# Designing a nanobody against ribosomal protein L29

The target is 50S ribosomal protein L29 from Bacillaceae.

Target sequence: MKHNLSLMEQNTLSRLRREEQSLQLQLDSLGRRLHFLRRIKQTYSDRHTHDHYQKKMGDVLREMQHLHRKLMMNRSKQEAISGAEPVKEEA

Starting nanobody, numbered sequentially along the chain: QVQLQESGGGLVQPGGSLTLSCAASGYTAGIEVMGWFRQAPGKENEGVAAIDVGSGITTYADSVKGRFTISRDNAKDTVYLRMNSLKPEDTAIYYCASLVQLGNRFDFYAYWGQGTQVTVSS

Backbone model:
């Protein structure tokens, strides 16, 4: 049973780790935007203003969900390379 | 990347007026929203007024509607908060804040000024 990573696997893992860091930075950034917009929306009762910021926040949330899915897939790929075990679990 | 400088705070009697200014410099092309927040002693920071640079939509906290006006001078990257009919409960440190999109759609930062004190007292 092989437990050492090949050069190919090491290179792939390094790329995935850099991608993970980038995805986390992007999520942090969108989190800052969402927080700022939420603070503005919480202050205002005018319906047109509320709808404007609600739409912006909805768009930010959808993008954050998309990035979060990418982050989870990335982490799964890393685990498969670095923590691989004989395939034995039920799917 | 963006610097914000507030001015115009001070001491004023109830019923008085002040105008706050916030000059933005640096990478101002990416400014999405500029606004004013305030923090009174013992209270959480709250939004006061904001302007969406792209749409021009202005918004106000209910507590300041009809008394405060936010406006923007696009040529100077400066926003103003004209405060009329000031009340003791308006006493706070007022912060200019800006939401900025740098180069790409995922690169957002909030920038804050250092704050300017407004005190409404007889």
């Amino acid at each position: 049973m092989k437990h050492n990573l090949s050069l190919m696997e090491q290179n792939t893992l390094s790329r995935l780790r850099r991608e993970e860091q980038s995805l986390q930075l992007q999520l942090d950034s969108l989190g800052r935007r969402l927080h700022f917009l939420r603070r503005i929306k919480q202050t205002y009762s005018d319906r047109h203003t509320h709808d404007h910021y609600q739409k912006k926040m909805g768009d930010v949330l959808r993008e954050m969900q998309h990035l979060h899915r990418k982050l989870m897939m990335n982490r799964s790929k890393q685990e498969a390379i670095s923590g691989a075990e004989p395939v034995k679990e039920e799917a | 990347q963006v610097q914000l400088q507030e001015s115009g705070g001070g001491l004023v009697q109830p019923g008085g007026s002040l105008t706050l200014s916030c000059a933005a410099s640096g990478y101002t092309a990416g400014i999405e929203v500029m606004g004013w927040f305030r923090q009174a002693p013992g209270k959480e920071n709250e939004g006061v007024a904001a302007i969406d640079v792209g749409s021009g939509i202005t918004t106000y906290a209910d507590s300041v509607k009809g008394r405060f006006t936010i406006s923007r001078d696009n040529a100077k990257d400066t926003v103003y908060l004209r405060m009329n009919s000031l009340k003791p409960e308006d006493t706070a440190i007022y912060y200019c804040a800006s939401l900025v999109q740098l180069g790409n759609r995922f690169d957002f930062y909030a920038y804050w000024g250092q704050g300017t004190q407004v005190t409404v007292s007889s």

All structures and binding effects described here are computed predictions, not measurements.

## The contacts around the target's Arg33 and Phe36

Trial 1 makes E32D, L99Y and F106Y in the starting design, our first template, and is predicted to impair binding severely. The variant cannot be placed reliably on the target. In the template, Glu32 forms salt bridges with the target's Arg33 and Lys56, Leu99 rests against Arg33, Phe36 and Leu37, and Phe106 meets Gln26, Leu30, Glu63 and Leu67. A shorter acid or either larger, more polar side chain could be responsible.

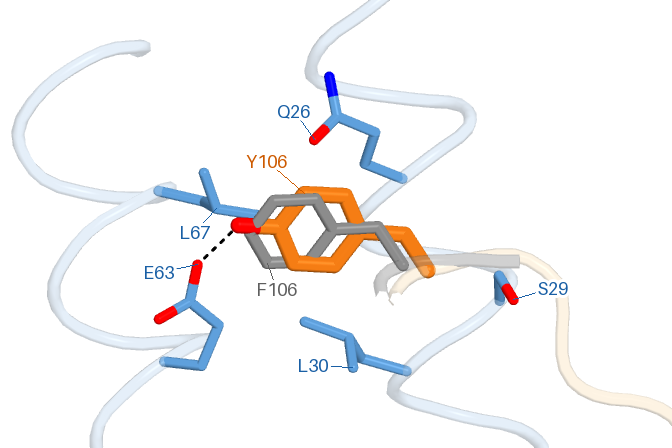
F106Y near the target's Gln26, Leu30, Glu63 and Leu67, with the old side chain gray, the new one orange and target residues blue. The close-ups each come from a single predicted structure, whose polar contacts are dashed; the text follows the consensus of the predictions, so the two can differ.

Trial 2 combines T59S, S98G and Y109F, which are predicted to improve binding. In CDR2, Ser59 keeps threonine's contacts with the target's Tyr44 and Thr49 and adds a hydrogen bond to Thr49. In CDR3, Gly98 only grazes the target's Phe36, as serine did, and Phe109 lies against Arg32 without needing tyrosine's hydroxyl. The hydrogen bond may help, though no substitution is isolated. This variant becomes the template.

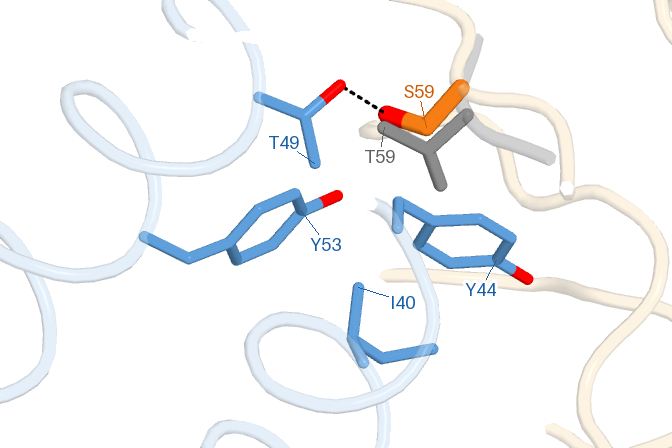
T59S beside the target's Tyr44 and Thr49.

With I57V, F108Y and A110S, trial 3 leaves predicted binding about the same. Val57 still reaches the target's His48 and His52, Ser110 still touches Phe36, and Tyr108 adds a hydrogen bond to Arg33. The binder's Val48 gains a backbone hydrogen bond to the target's Tyr44, while Ala97 loses its packing against Phe36. Gains and losses may cancel, and the template stays.

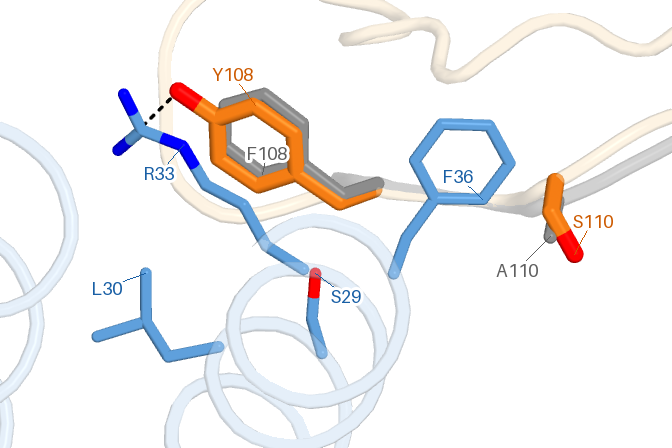
F108Y and A110S with the target's Ser29, Leu30, Arg33 and Phe36.

Trial 4 introduces T58S, L99Y and F108W and is predicted to impair binding sharply. Tyr99 loses the target's Leu37. Trp108 only brushes Ser29 and Arg33, giving up the backbone hydrogen bonds that Phe108 made to Ser29 and Arg32. Position 58 remains marginal. Binder contacts with the target's Arg39 and Ile40 also disappear, suggesting that the larger rings disturb the fit along the helix.

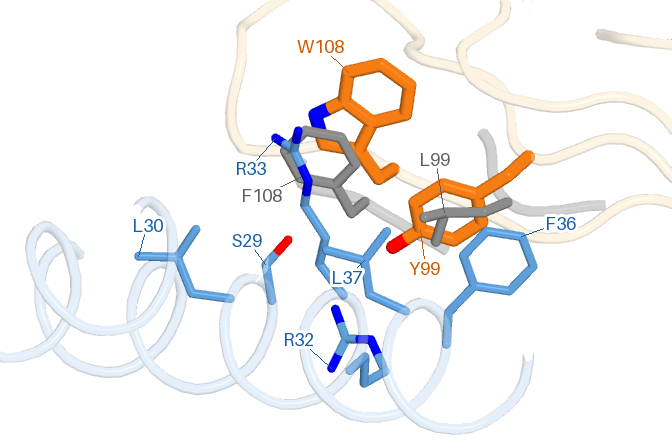
L99Y and F108W along the target's Ser29, Arg32, Arg33, Phe36 and Leu37.

## The CDR2 and CDR3 surfaces

A50N, I51R and F109V, in trial 5, make little difference to predicted binding. Asn50 trades alanine's contact with the target's Ile40 for a hydrogen bond to Tyr53, which Arg51 hardly reaches. Val109 loses steady contact with the target's Arg32, and the binder's Phe108 loses its backbone hydrogen bond there. The new polar contact may compensate, but the variant is not kept.

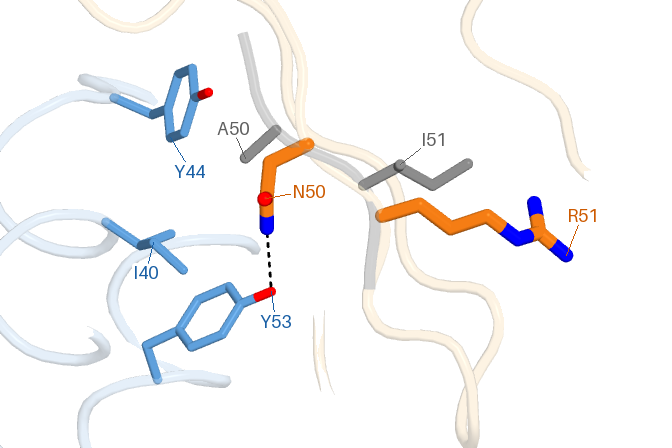
A50N and I51R near the target's Ile40, Tyr44 and Tyr53.

Trial 6 tests T58S, L99R and F106Q. They are predicted to impair binding greatly, and no dependable complex emerges. Arginine would put a positive charge beside the target's Arg33, at a spot lined by the nonpolar Phe36 and Leu37. Glutamine also removes the ring that met the target's Leu30 and Leu67. Either mismatch seems likelier to matter than the change at peripheral position 58.

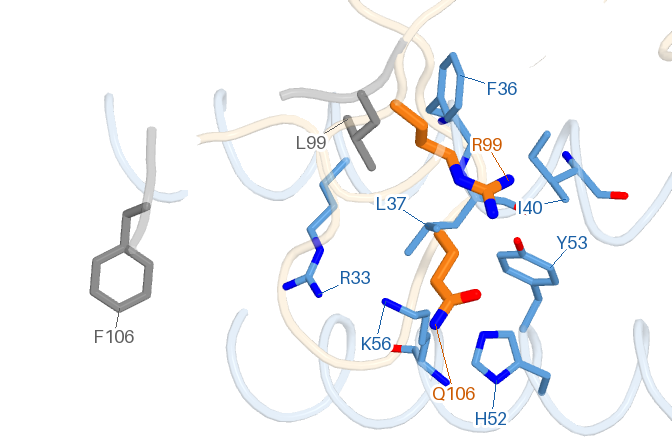
F106Q and L99R, with the variant laid onto the earlier pose near the target's Arg33, Phe36 and Leu37.

In trial 7, L99S, F106Y and F108L are predicted to impair binding heavily. The binding geometry is uncertain, so only the old contacts offer clues. Serine has little of the nonpolar surface that Leu99 offered the target's Phe36 and Leu37, and both phenylalanines that touched the target's Leu30 change at once.

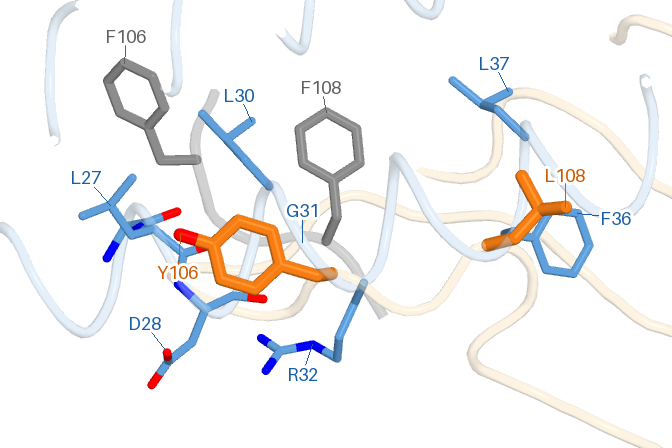
F108L and F106Y, with the variant laid onto the earlier pose near the target's Gln26, Leu30 and Arg32.

Trial 8 brings E32R, D52T and L99H, with a large predicted loss of binding and no trustworthy placement. The binder's Glu32 and Asp52 both paired with the target's Lys56, and Glu32 with Arg33 too. Reversing one charge and removing the other plausibly turns attraction into repulsion, while histidine adds polarity at Leu99's largely nonpolar site.

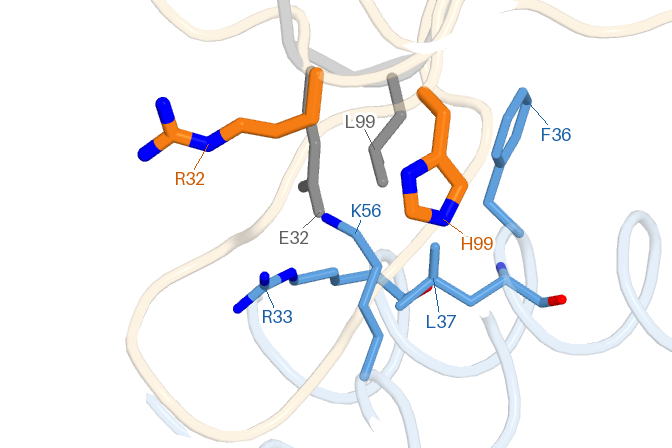
L99H and E32R, with the variant laid onto the earlier pose near the target's Arg33, Phe36, Leu37 and Lys56.

The substitutions of trial 9, D52I, I57S and F106Q, are predicted to impair binding drastically. The complex is too uncertain to interpret. Isoleucine cannot reproduce Asp52's hydrogen bond to the target's His52 or its salt bridge with Lys56, and serine offers His48 and His52 less surface than Ile57 did. Losing the Phe106 ring could contribute too.

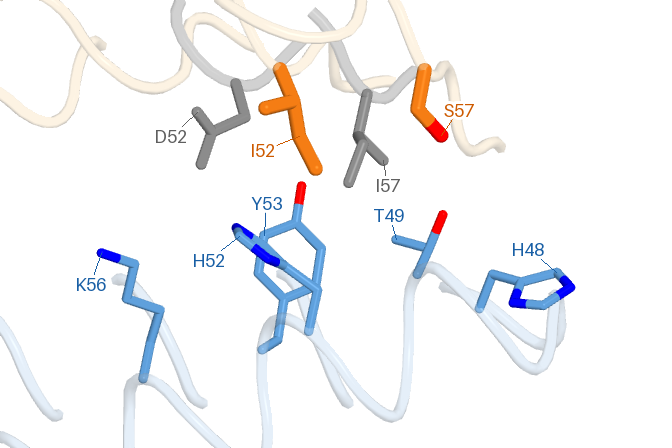
D52I and I57S near the target's His48, His52 and Lys56.

Trial 10 makes S55A, G98S and L99F and is predicted to impair binding. Positions 55 and 98 have little target contact before or after. Phe99 keeps the target's Phe36 but loses Arg33 and Leu37, and binder contacts with Arg39 and Ile40 vanish as in trial 4. Being hydrophobic is apparently not enough here: branched leucine seems to fit better than a flat ring.

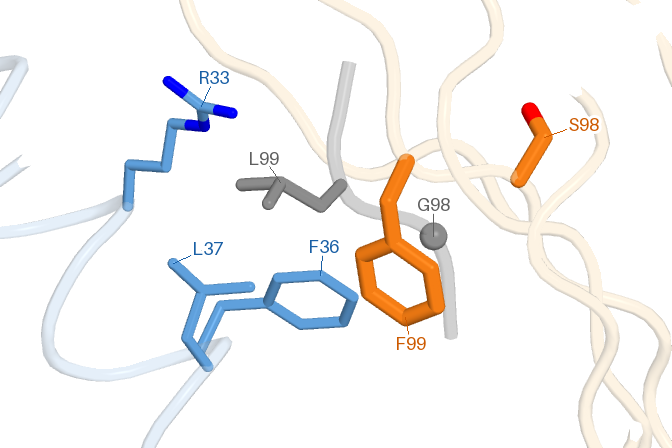
L99F and G98S beside the target's Arg33, Phe36 and Leu37.

## CDR1 and the region around the target's His52

Trial 11 combines A29G, I57V and F108Y, and is predicted to improve binding. Residue 29 of the binder has no lasting target contact in either form. Val57 keeps the target's His52 but loses His48, and Tyr108 keeps Arg33 and its backbone hydrogen bonds but loses Leu30. The binder's Val48 gains a backbone hydrogen bond to the target's Tyr44, and Asp52 now nestles against His52. Trial 3 shared two of these substitutions without a gain, and the contacts do not clearly explain the difference. This is the new template.

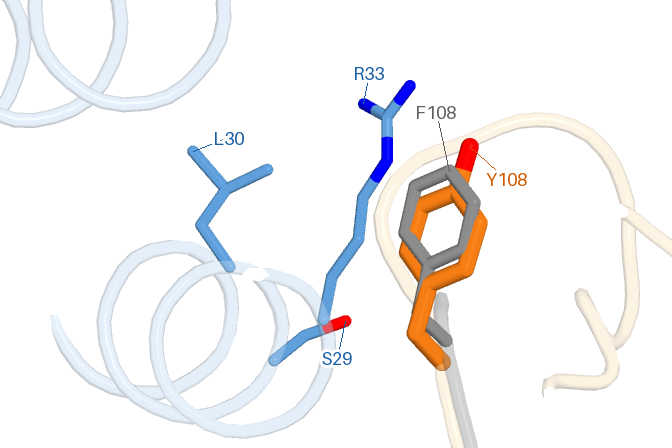
F108Y beside the target's Ser29, Leu30 and Arg33.

For trial 12, E32A, S55R and V57I are predicted to impair binding profoundly, leaving no credible arrangement of the complex. Alanine cannot form Glu32's salt bridges with the target's Arg33 and Lys56, and Arg55 adds positive charge near this already basic patch. Earlier templates accommodated Ile57, so the charge changes are the likelier cause.

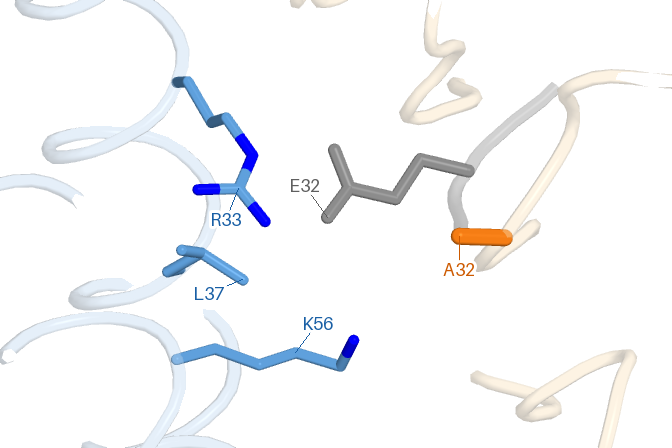
E32A near the target's Arg33, Leu37 and Lys56.

Trial 13 restores three starting residues through V57I, S59T and F109Y, and is predicted to impair binding. All three keep their target partners, although the binder's Asp52 loses its packing against the target's His52. Thr59 even makes the hydrogen bond to the target's Thr49, so that bond is not unique to serine. The smaller side chains may simply fit better.

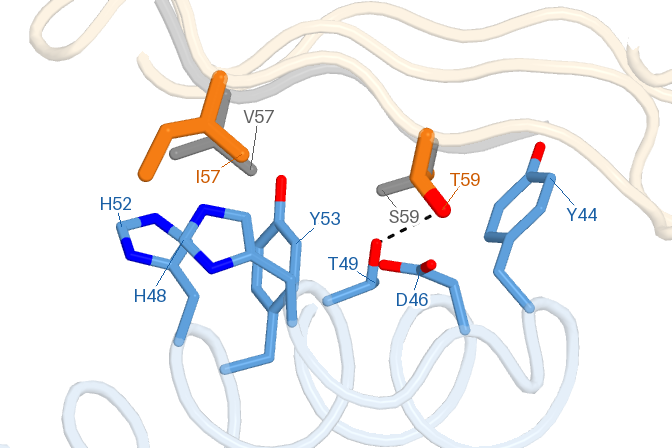
S59T and V57I near the target's Tyr44, His48, Thr49 and His52.

## The target helix from Leu25 to Ile40

Trial 14 introduces A97S, D107L and A110S, which are predicted to improve binding. Asp107 made a backbone hydrogen bond to the target's Ser29, whereas Leu107 lays its side chain against Leu25 and Ser29. Ser97 and Ser110 meet the target's Phe36 much as the alanines did, and the binder's Phe106 loses its backbone hydrogen bond to Ser29. The new leucine pairing is a plausible, though not isolated, source of the gain. The variant takes over as template.

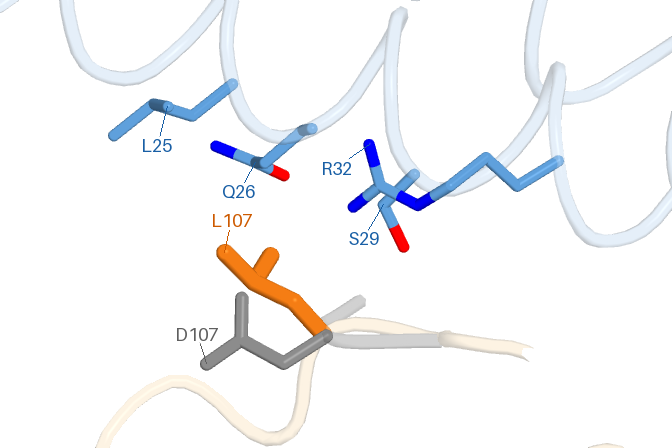
D107L with the target's Leu25, Gln26, Ser29 and Arg32.

D52V, S59A and L107I make up trial 15 and are predicted to impair binding severely. The nanobody adopts a different pose, with Val52 against the target's Leu34, Met57 and Leu61, Ala59 against Leu61, and Ile107 against Glu89. Removing CDR2's polar links to the target's Thr49, His52 and Lys56 may take away what held the original orientation.

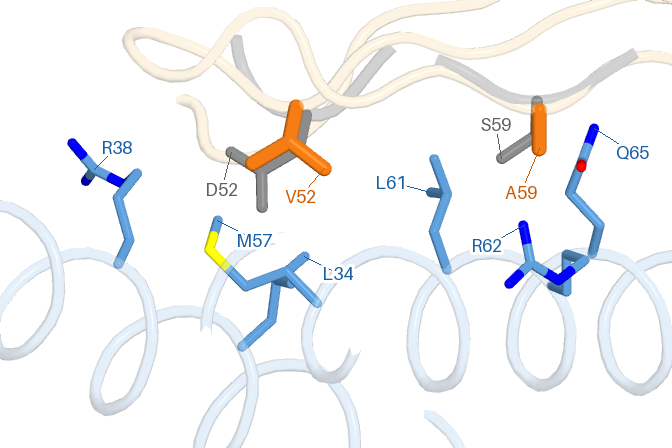
D52V and S59A, with the old binder laid onto the new pose near the target's Leu34, Met57 and Leu61.

Trial 16, with L99M, Y108N and S110N, is predicted to impair binding. Met99 retains the target's Arg33 and Phe36 but misses Leu37. Asn108 keeps the backbone hydrogen bonds and adds a hydrogen bond to the target's Ser29, yet no longer covers Arg33. Asn110 still touches Phe36, while the binder's Leu107 loses Ser29. The extra polar bond apparently cannot offset the lost packing.

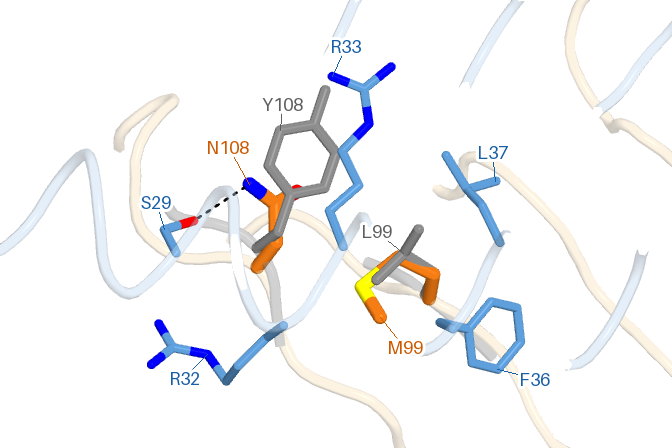
L99M and Y108N along the target's Ser29, Arg33, Phe36 and Leu37.

A large predicted impairment follows V33T, S59T and S97A in trial 17, and the nanobody's position becomes uncertain. Val33 sat among the target's Phe36, Ile40 and Tyr53. Threonine has a similar shape but would put a hydroxyl in this hydrophobic cluster. It is the main suspect, since Thr59 and Ala97 both appear in earlier templates.

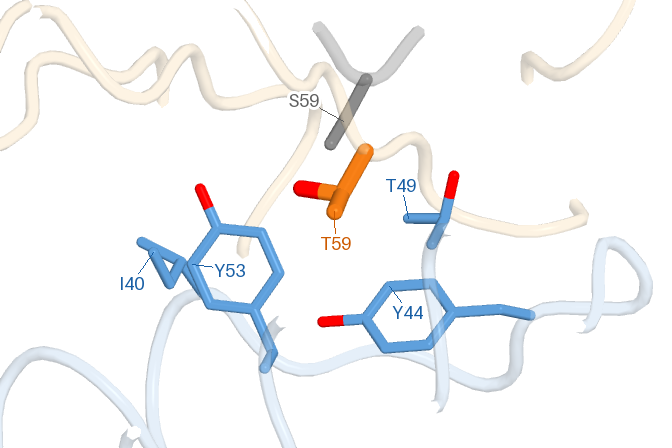
S59T near the target's Ile40, Tyr44, Thr49 and Tyr53.

Trial 18 tries G98L, Y108W and F109G, which are predicted to impair binding. Leu98 still only skims the target's Phe36. Trp108 keeps Arg33 but loses the backbone hydrogen bond to Arg32, and Gly109 has no side chain to meet that arginine. The binder's Arg105 gains a salt bridge with the target's Glu63, seemingly too little to compensate.

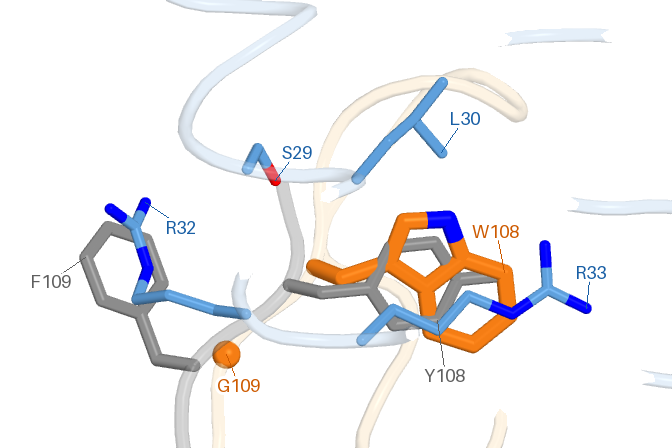
Y108W and F109G with the target's Ser29, Leu30, Arg32 and Arg33.

## What this target wants from a binder

The best design is the template from trial 14, carrying A29G, I57V, T59S, A97S, S98G, D107L, F108Y, Y109F and A110S. It has a confidently modelled interface and is predicted to bind far better than the start.

Final sequence: QVQLQESGGGLVQPGGSLTLSCAASGYTGGIEVMGWFRQAPGKENEGVAAIDVGSGVTSYADSVKGRFTISRDNAKDTVYLRMNSLKPEDTAIYYCSGLVQLGNRFLYFSYWGQGTQVTVSS

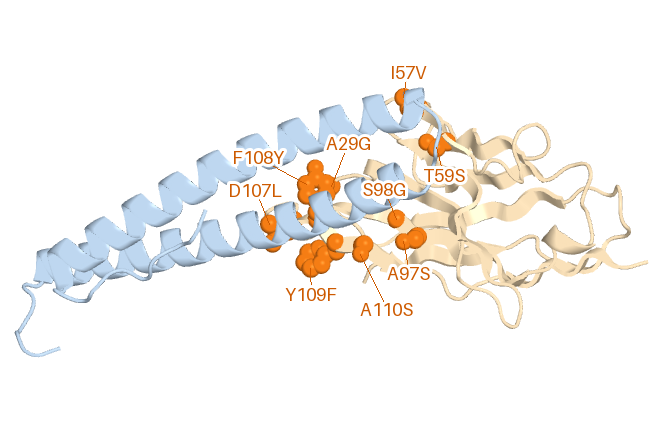
The final complex, with the target pale blue, the binder pale orange and side chains that differ from the start as orange spheres.

The predictions favor a hydrophobic center flanked by acids. The binder's Val33 and Leu99 cover the target's Phe36 and its neighbors Leu37, Ile40 and Tyr53. Glu32 pairs with the target's Arg33 and Lys56, and Asp52 with Lys56 and His52. Every variant that changes one of these binder residues fares worse, although each also carries other substitutions.

Around that center, the predictions favor compact Val57 against the target's His52, Ser59 against Tyr44 and Thr49, and Leu107 against Leu25. They also favor rings at binder positions 108 and 109, tyrosine over the target's Arg33 and phenylalanine over Arg32, though valine at 109 is tolerated in one combination. The case for Phe106 is less clear, as it is only replaced alongside central residues and is not among the final model's main contacts.

The predictions argue against removing or reversing the acidic charges, making position 33 polar, placing tryptophan at 108, or replacing Leu99 with anything tried here, whether aromatic, polar, charged or flexible.